User: The target is the bacterial thiamine biosynthesis protein ThiS: MNIKINGDPKEIKDGLTVTELLKIENVEMPDMVSVQLNDEFIDRANFSTTVLKENDKIDFLYFMGGGTFGL

The starting nanobody is: QVQLVESGGGLVQAGGSLRLSCAASGLDWKKNLAAWFRRAPGKEREFVAAILLAVGDPYYADSVKGRFTISRDHAKNTVSLQMNSLRPEDTAVYYCAATLITSRLLTDAPEDYDYWGQGTRVTVSA

This is the structural model for those sequences.
């Protein structure tokens, strides 16, 4: 199935959850990332039960504050 | 129209606690980042903490991490800052601020925040 990750088209397996996508895409600091799905923030408690669908748009947001963003 | 009104400031001894509250009206809770900033006399505004209003994901300055807790209550339209283990260097005017989230990189820069309260004074005595 095809989705957009941070605006970039990607082909992924069917039936992945947000939790699984974070692992497969090797997202940095997954405990600190905030996630938008189709422009709506997803509660972290729901990452493991939120299943991605064809043409979903997902964005990973990070806060650059109070200290050094881990570049 | 957006209005932000802080309360809960006061005088407290070092090691003590205070809870600040920000009454926030007119915000889009799905799209806004809310934050606390502070300004000590003769200094520039310093980032303290931020929260994604939609889901409550918090962010902290290193200087307050572990001592301060930001929270929000959508039912009451409030953003709060619980300040524990206060130190004299926490003495400042504390401001509630908010902005729309338009970037994947969230910021601690005061110039990126569109809405500001008038501030509440916190004095921590030795």
């Amino acid at each position: 199935m095809n989705i957009k990750i941070n605006g970039d088209p990607k082909e992924i397996k069917d039936g992945l959850t947000v939790t699984e996508l974070l692992k497969i895409e090797n997202v940095e600091m997954p405990d600190m990332v905030s996630v938008q799905l189709n422009d709506e923030f997803i509660d972290r408690a729901n990452f493991s039960t939120t299943v991605l669908k064809e043409n979903d748009k997902i964005d990973f947001l990070y806060f650059m504050g109070g200290g050094t963003f881990g570049l | 129209q957006v209005q932000l009104v802080e309360s809960g400031g006061g005088l407290v001894q070092a090691g003590g606690s205070l809870r600040l509250s920000c009454a926030a009206s007119g915000l889009d809770w799905k799209k806004n980042l809310a934050a606390w900033f502070r300004r000590a006399p003769g200094k520039e505004r310093e980032f303290v903490a931020a929260i994604l209003l939609a889901v409550g994901d918090p962010y902290y300055a290193d200087s307050v991490k572990g001592r301060f807790t930001i929270s929000r209550d959508h039912a009451k339209n409030t953003v709060s800052l619980q300040m524990n283990s206060l130190r004299p260097e926490d003495t400042a005017v504390y401001y509630c601020a908010a902005t729309l989230i338009t970037s994947r990189l969230l910021t601690d820069a005061p110039e990126d925040y569109d809405y500001w309260g008038q501030g509440t004074r916190v004095t921590v005595s030795a």

How does it sit on the target?

Model: Every structure and binding outcome here is computed, with nothing measured. Numbering runs sequentially along each chain, and residues are the nanobody's unless marked as the target's.

CDR3 lies along a target strand, where Leu106 makes backbone hydrogen bonds with target Tyr62 and Met64, and Arg104 forms a salt bridge with target Asp59. Leu52, Ala54, Val55 and Ile101 gather around target Phe41, while Phe47, Ala50, Tyr59, Leu106 and Asp108 meet target Phe63. This design is our first reference, the best so far against which each candidate is compared.

User: What does Leu52Ile + Tyr59Leu + Ile101Val do?

Model: It is predicted to bind more weakly. The edits reshape side chains touching target Phe41 and remove the hydroxyl that bonds to target Ser34. The candidate has no reliable pose, and no single edit can be blamed.

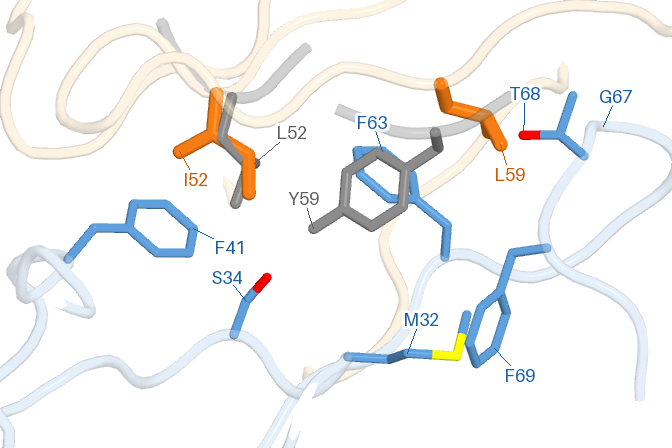
Tyr59Leu and Leu52Ile near target Ser34, Phe41 and Phe63, with old side chains gray, new ones orange and target residues blue. These views use one predicted model apiece and draw its polar contacts as dashes; the text goes by what most predictions agree on, which may be fewer bonds.

User: And Thr107Ile?

Model: Predicted affinity is lower. Thr107 only grazes target Phe63 and Met64, and the isoleucine cannot be placed with confidence, so the contacts leave this unexplained.

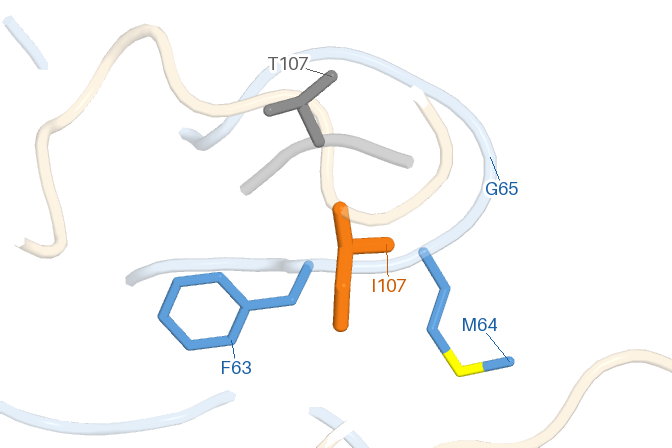
Thr107Ile beside target Phe63, Met64 and Gly65.

User: What about Leu106Val?

Model: It comes out behind in the prediction. Leu106 rests against target Tyr62 and Phe63. Valine is also hydrophobic but may be too short to fill that space, though its placement is uncertain.

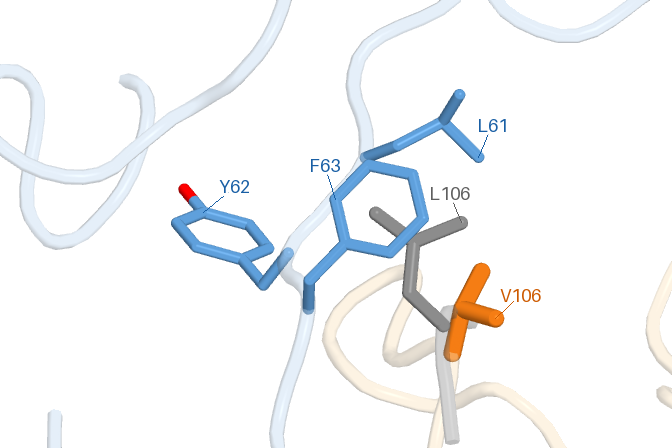
Leu106Val with target Leu61, Tyr62 and Phe63.

User: How does Thr107Tyr fare?

Model: The modelled interaction gets weaker, with no dependable pose. Threonine's contact with target Phe63 and Met64 is light, yet both larger replacements lose, which suggests that bulk is unwelcome here.

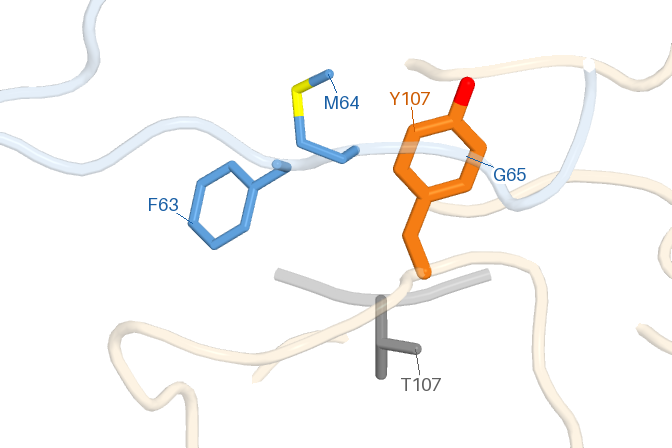
Thr107Tyr beside target Phe63, Met64 and Gly65.

User: And Tyr59Asn?

Model: It is predicted to bind far more tightly and becomes the reference. Asparagine gives up tyrosine's hydrogen bond to target Ser34, still touches target Phe63, and bonds to the backbone of target Met64. Leu33 and Leu52 now reach target Phe63 while Phe47 and Asp108 leave it, and Asp108 loses its bond to target Gly66. Removing the bulky tyrosine may let the target's ring settle into a better seat.

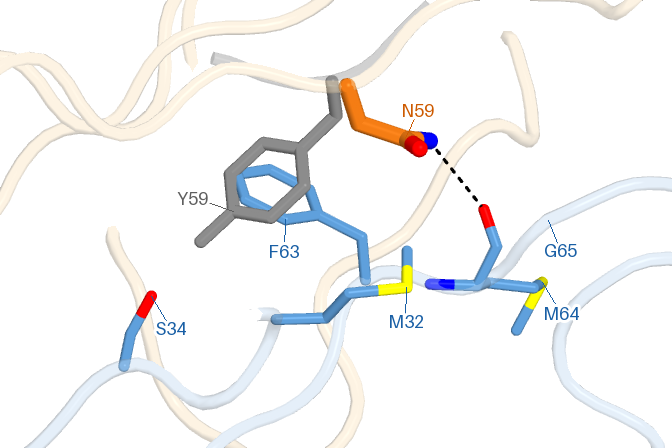
Tyr59Asn among target Ser34, Phe63 and Met64.

User: What does Leu106Thr do?

Model: Predicted affinity is much lower. In the reference, leucine lies across target Leu61, Tyr62 and Phe63. The candidate finds no convincing pose, plausibly because a short, polar side chain covers this hydrophobic stretch poorly.

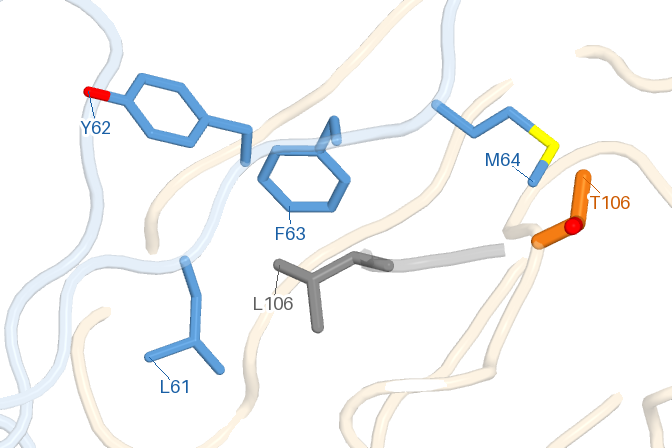
Leu106Thr overlaid on the reference pose, by target Leu61, Tyr62 and Phe63.

User: What about Asp108Thr?

Model: The modelled interaction gets stronger, and the edit is carried forward. Aspartate touched only target Met64. Threonine also meets target Phe63, pairs backbone to backbone with target Met64, and hydrogen bonds to the main chain of target Met64 and Gly65, although Leu52 leaves target Phe63. Side chains branched at the beta carbon favor extended backbones, so threonine may help prolong the strand pairing.

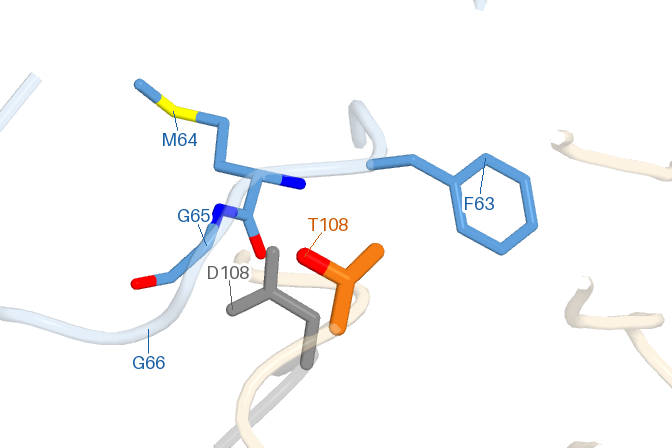
Asp108Thr alongside target Phe63 through Gly66.

User: And Leu52Val + Asn59Met + Leu106Thr?

Model: This candidate falls far behind in the prediction and cannot be placed reliably. The edited positions touched target Phe41 and the strand around target Phe63. Leu106Thr was already costly alone, making it the likeliest cause, though the others may contribute.

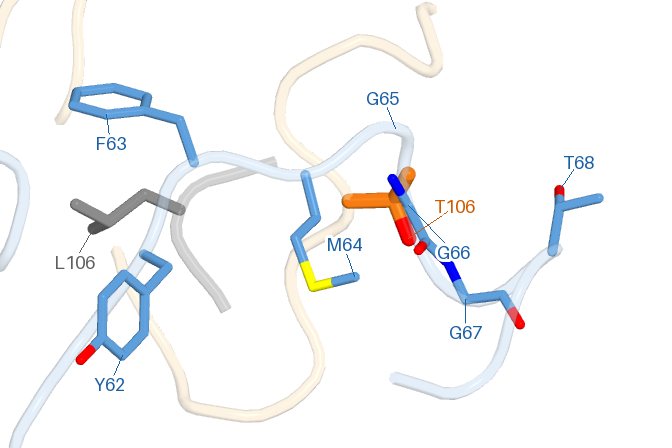
Leu106Thr superimposed on the reference pose, near target Tyr62, Phe63 and Met64.

User: How about Ala54Val + Arg104Tyr + Thr108Asp?

Model: It is predicted to bind far worse. The edits add bulk beside target Phe41, remove the charge that pairs with target Asp59, and undo the favorable threonine. Each could matter, but there is no trustworthy pose to inspect.

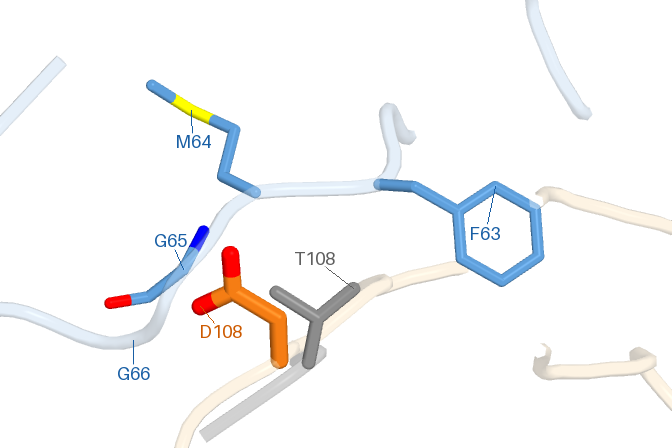
Thr108Asp overlaid on the reference pose, by target Phe63 through Gly66.

User: And Ile101Val + Arg104Asn + Thr108Gly?

Model: The modelled interaction gets much weaker, and the new contacts are uncertain. Valine trims a side chain touching target Phe41, asparagine cannot form the salt bridge to target Asp59, and glycine lacks threonine's hydroxyl. This candidate cannot separate those effects.

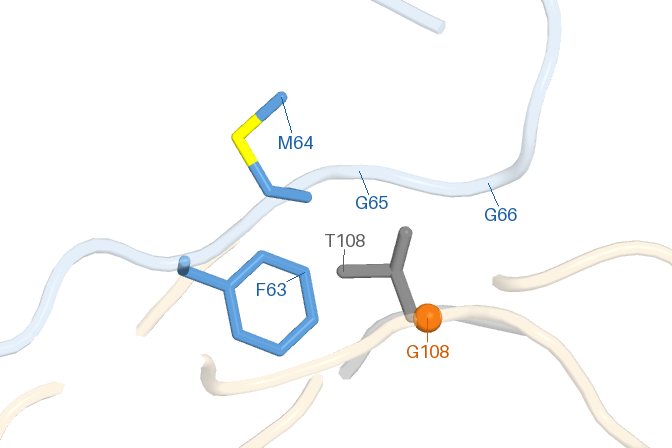
Thr108Gly near target Phe63 through Gly66.

User: What does Thr108Gly do alone?

Model: It too is predicted to bind far more weakly, so this edit could suffice to explain the previous loss. No clear pose emerges. Glycine has no side chain to lay against target Phe63 and Met64, and its flexibility may loosen the strand pairing.

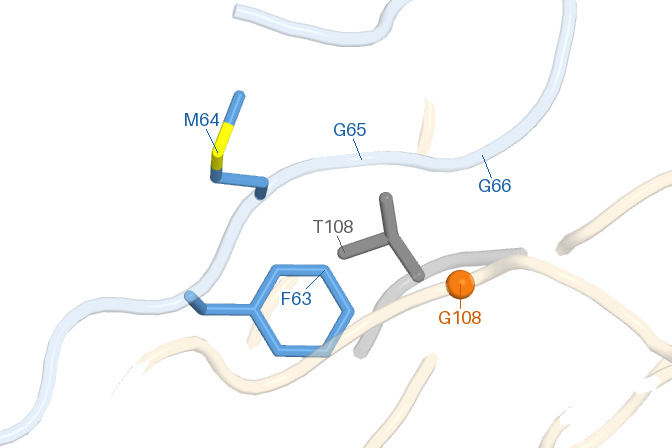
Thr108Gly beside target Phe63, Met64, Gly65 and Gly66.

User: What about Val55Tyr + Pro58Asp + Thr108Ala?

Model: Predicted affinity is far lower, and the placement is unresolved. A large ring replaces the valine against target Phe41 and Asp43, a charge appears near target Phe63, and position 108 loses its branch and hydroxyl. That last change is a plausible contributor, but it is not isolated.

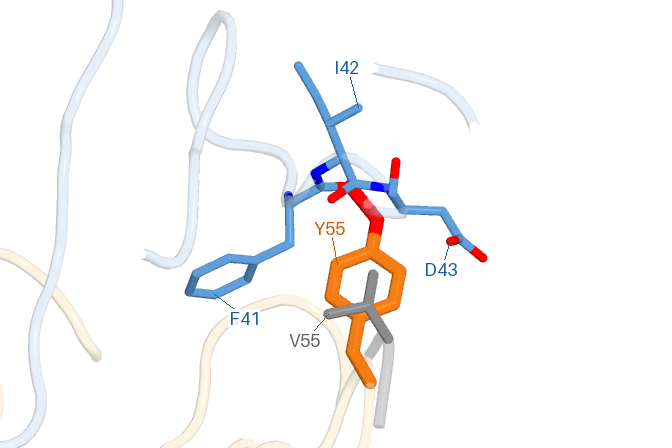
Val55Tyr with target Phe41, Ile42 and Asp43.

User: And Asn59Asp + Leu105Pro + Asp112Gly?

Model: It comes out far behind in the prediction. Positions 59 and 105 still touch target Phe63 and Met64 respectively, and position 112 loses only a faint contact with target Gly66, so contacts explain little. A charge against the aromatic ring, or proline's constraint on the backbone, might be responsible.

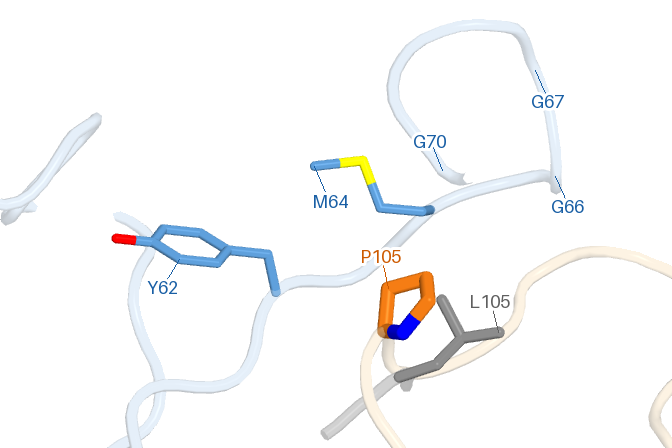
Leu105Pro near target Tyr62 and Met64.

User: How does Ile101Leu fare?

Model: It is predicted to bind worse. Both isomers touch target Phe41, so the difference may lie in shape, since leucine branches farther from the backbone.

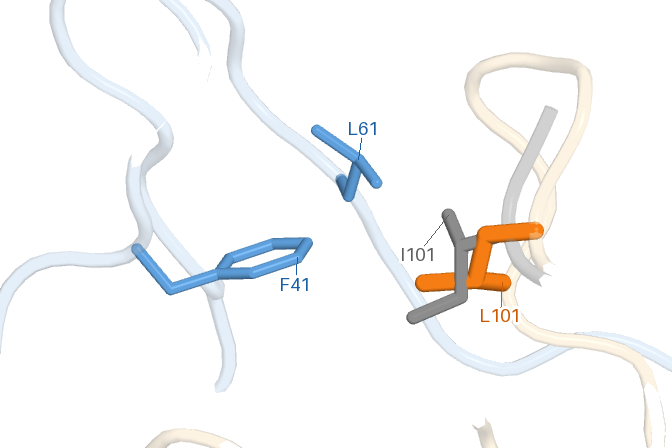
Ile101Leu with target Phe41 and Leu61.

User: What about Asn59Met + Leu105Met + Thr108Val?

Model: Predicted affinity is about unchanged, and the reference stays. The methionines preserve contact with target Phe63 and Met64. Val108 loses threonine's side-chain hydrogen bonds and its packing against target Met64, but keeps the backbone pairing and still meets target Phe63. This hints that branching matters more than the hydroxyl, though the other edits could be compensating.

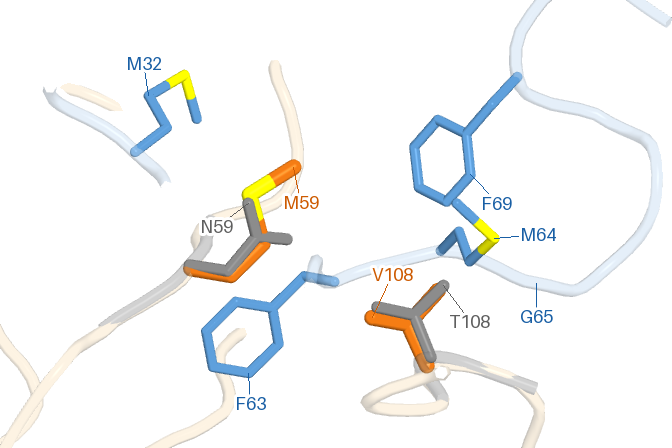
Thr108Val and Asn59Met around target Phe63, Met64 and Gly65.

User: And Pro58Thr + Thr108Asp + Ala109Gly?

Model: The modelled interaction gets weaker. Asp108 touches target Met64 without threonine's hydrogen bonds, Gly109 loses alanine's contact with target Gly66, and position 58 stays marginal. Elsewhere, Ala50 leaves target Phe63 as Leu52 reaches it, and Arg104 gains target Phe60. The result fits the earlier preference for Thr108, without clearing the other edits.

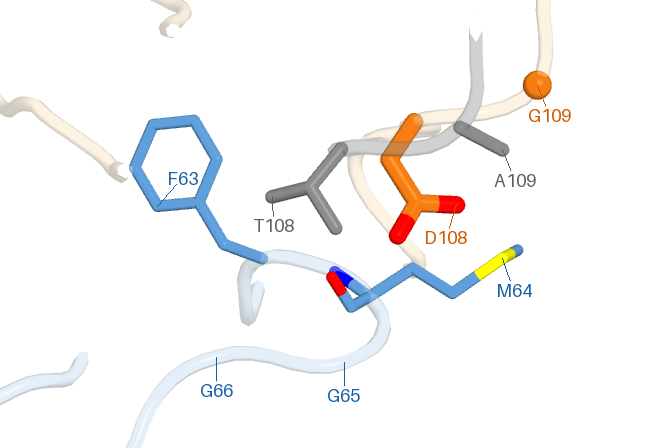
Thr108Asp and Ala109Gly along target Phe63 through Gly66.

User: What does Pro58Ala + Ile101Val + Leu105Val do?

Model: It is predicted to bind better and becomes the reference. The contacts do not show why, since they match the old ones: Ala58 skims target Phe63, Val101 meets target Phe41, and Val105 meets target Met64. Valine may suit the extended CDR3 backbone, or losing proline may relax CDR2, but the gain belongs to the set.

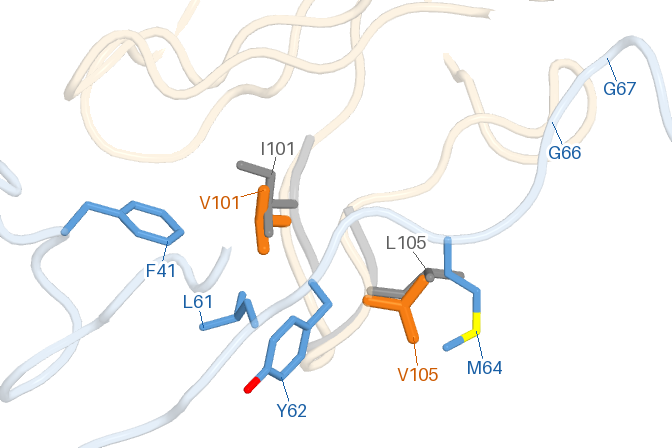
Leu105Val and Ile101Val near target Phe41, Leu61, Tyr62 and Met64.

User: And Asn32Asp + Thr99Leu + Asp112Gly?

Model: Predicted affinity is lower. None of these positions holds a lasting contact with the target before or after, so the cause may be indirect, perhaps through loop shape.

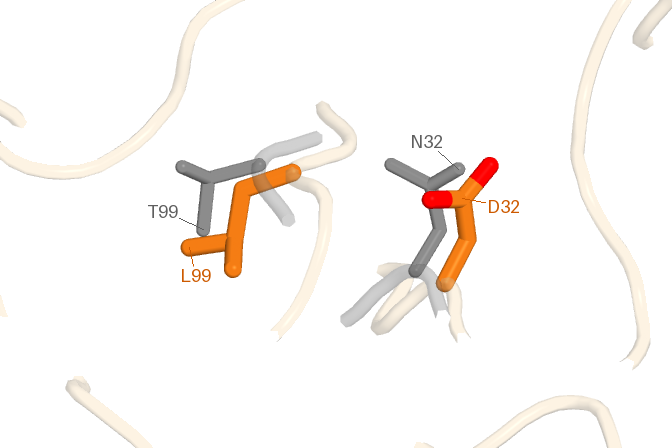
Asn32Asp and Thr99Leu, with no target residue close enough to be drawn.

User: Which design is best overall, and what does this target want from a binder?

Model: The best carries Pro58Ala + Tyr59Asn + Ile101Val + Leu105Val + Asp108Thr. It has a confidently modelled interface and is predicted to bind far more tightly than the start.

Its sequence is: QVQLVESGGGLVQAGGSLRLSCAASGLDWKKNLAAWFRRAPGKEREFVAAILLAVGDANYADSVKGRFTISRDHAKNTVSLQMNSLRPEDTAVYYCAATLVTSRVLTTAPEDYDYWGQGTRVTVSA

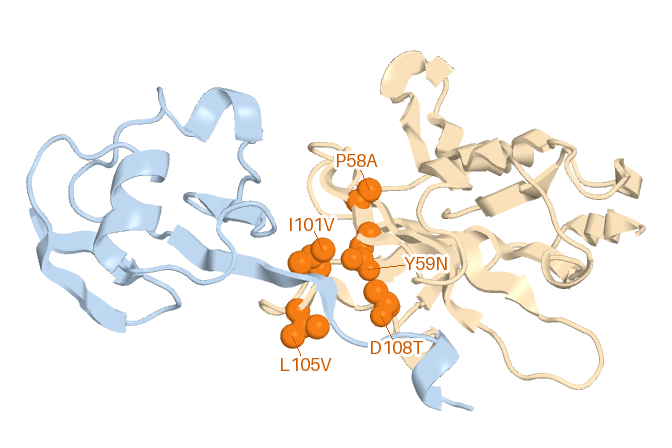
The whole final complex, with the target pale blue, the binder pale orange and side chains that differ from the start as orange spheres.

The predictions favor a CDR3 that pairs with the backbone of target Tyr62 and Met64, using leucine at 106 for hydrophobic reach and an uncharged, beta-branched residue such as threonine at 108. Around target Phe63, they favor asparagine over tyrosine at 59, alongside Leu33 and Ala50. Target Phe41 is covered by the aliphatic Leu52, Ala54, Val55 and Val101, and Val105 rests on target Met64. Arg104's salt bridge to target Asp59 and Asp57's hydrogen bond to target Ser34 persist, though neither is tested alone.

The predictions argue against shortening Leu106, enlarging Thr107, placing leucine at 101, or putting glycine or aspartate at 108.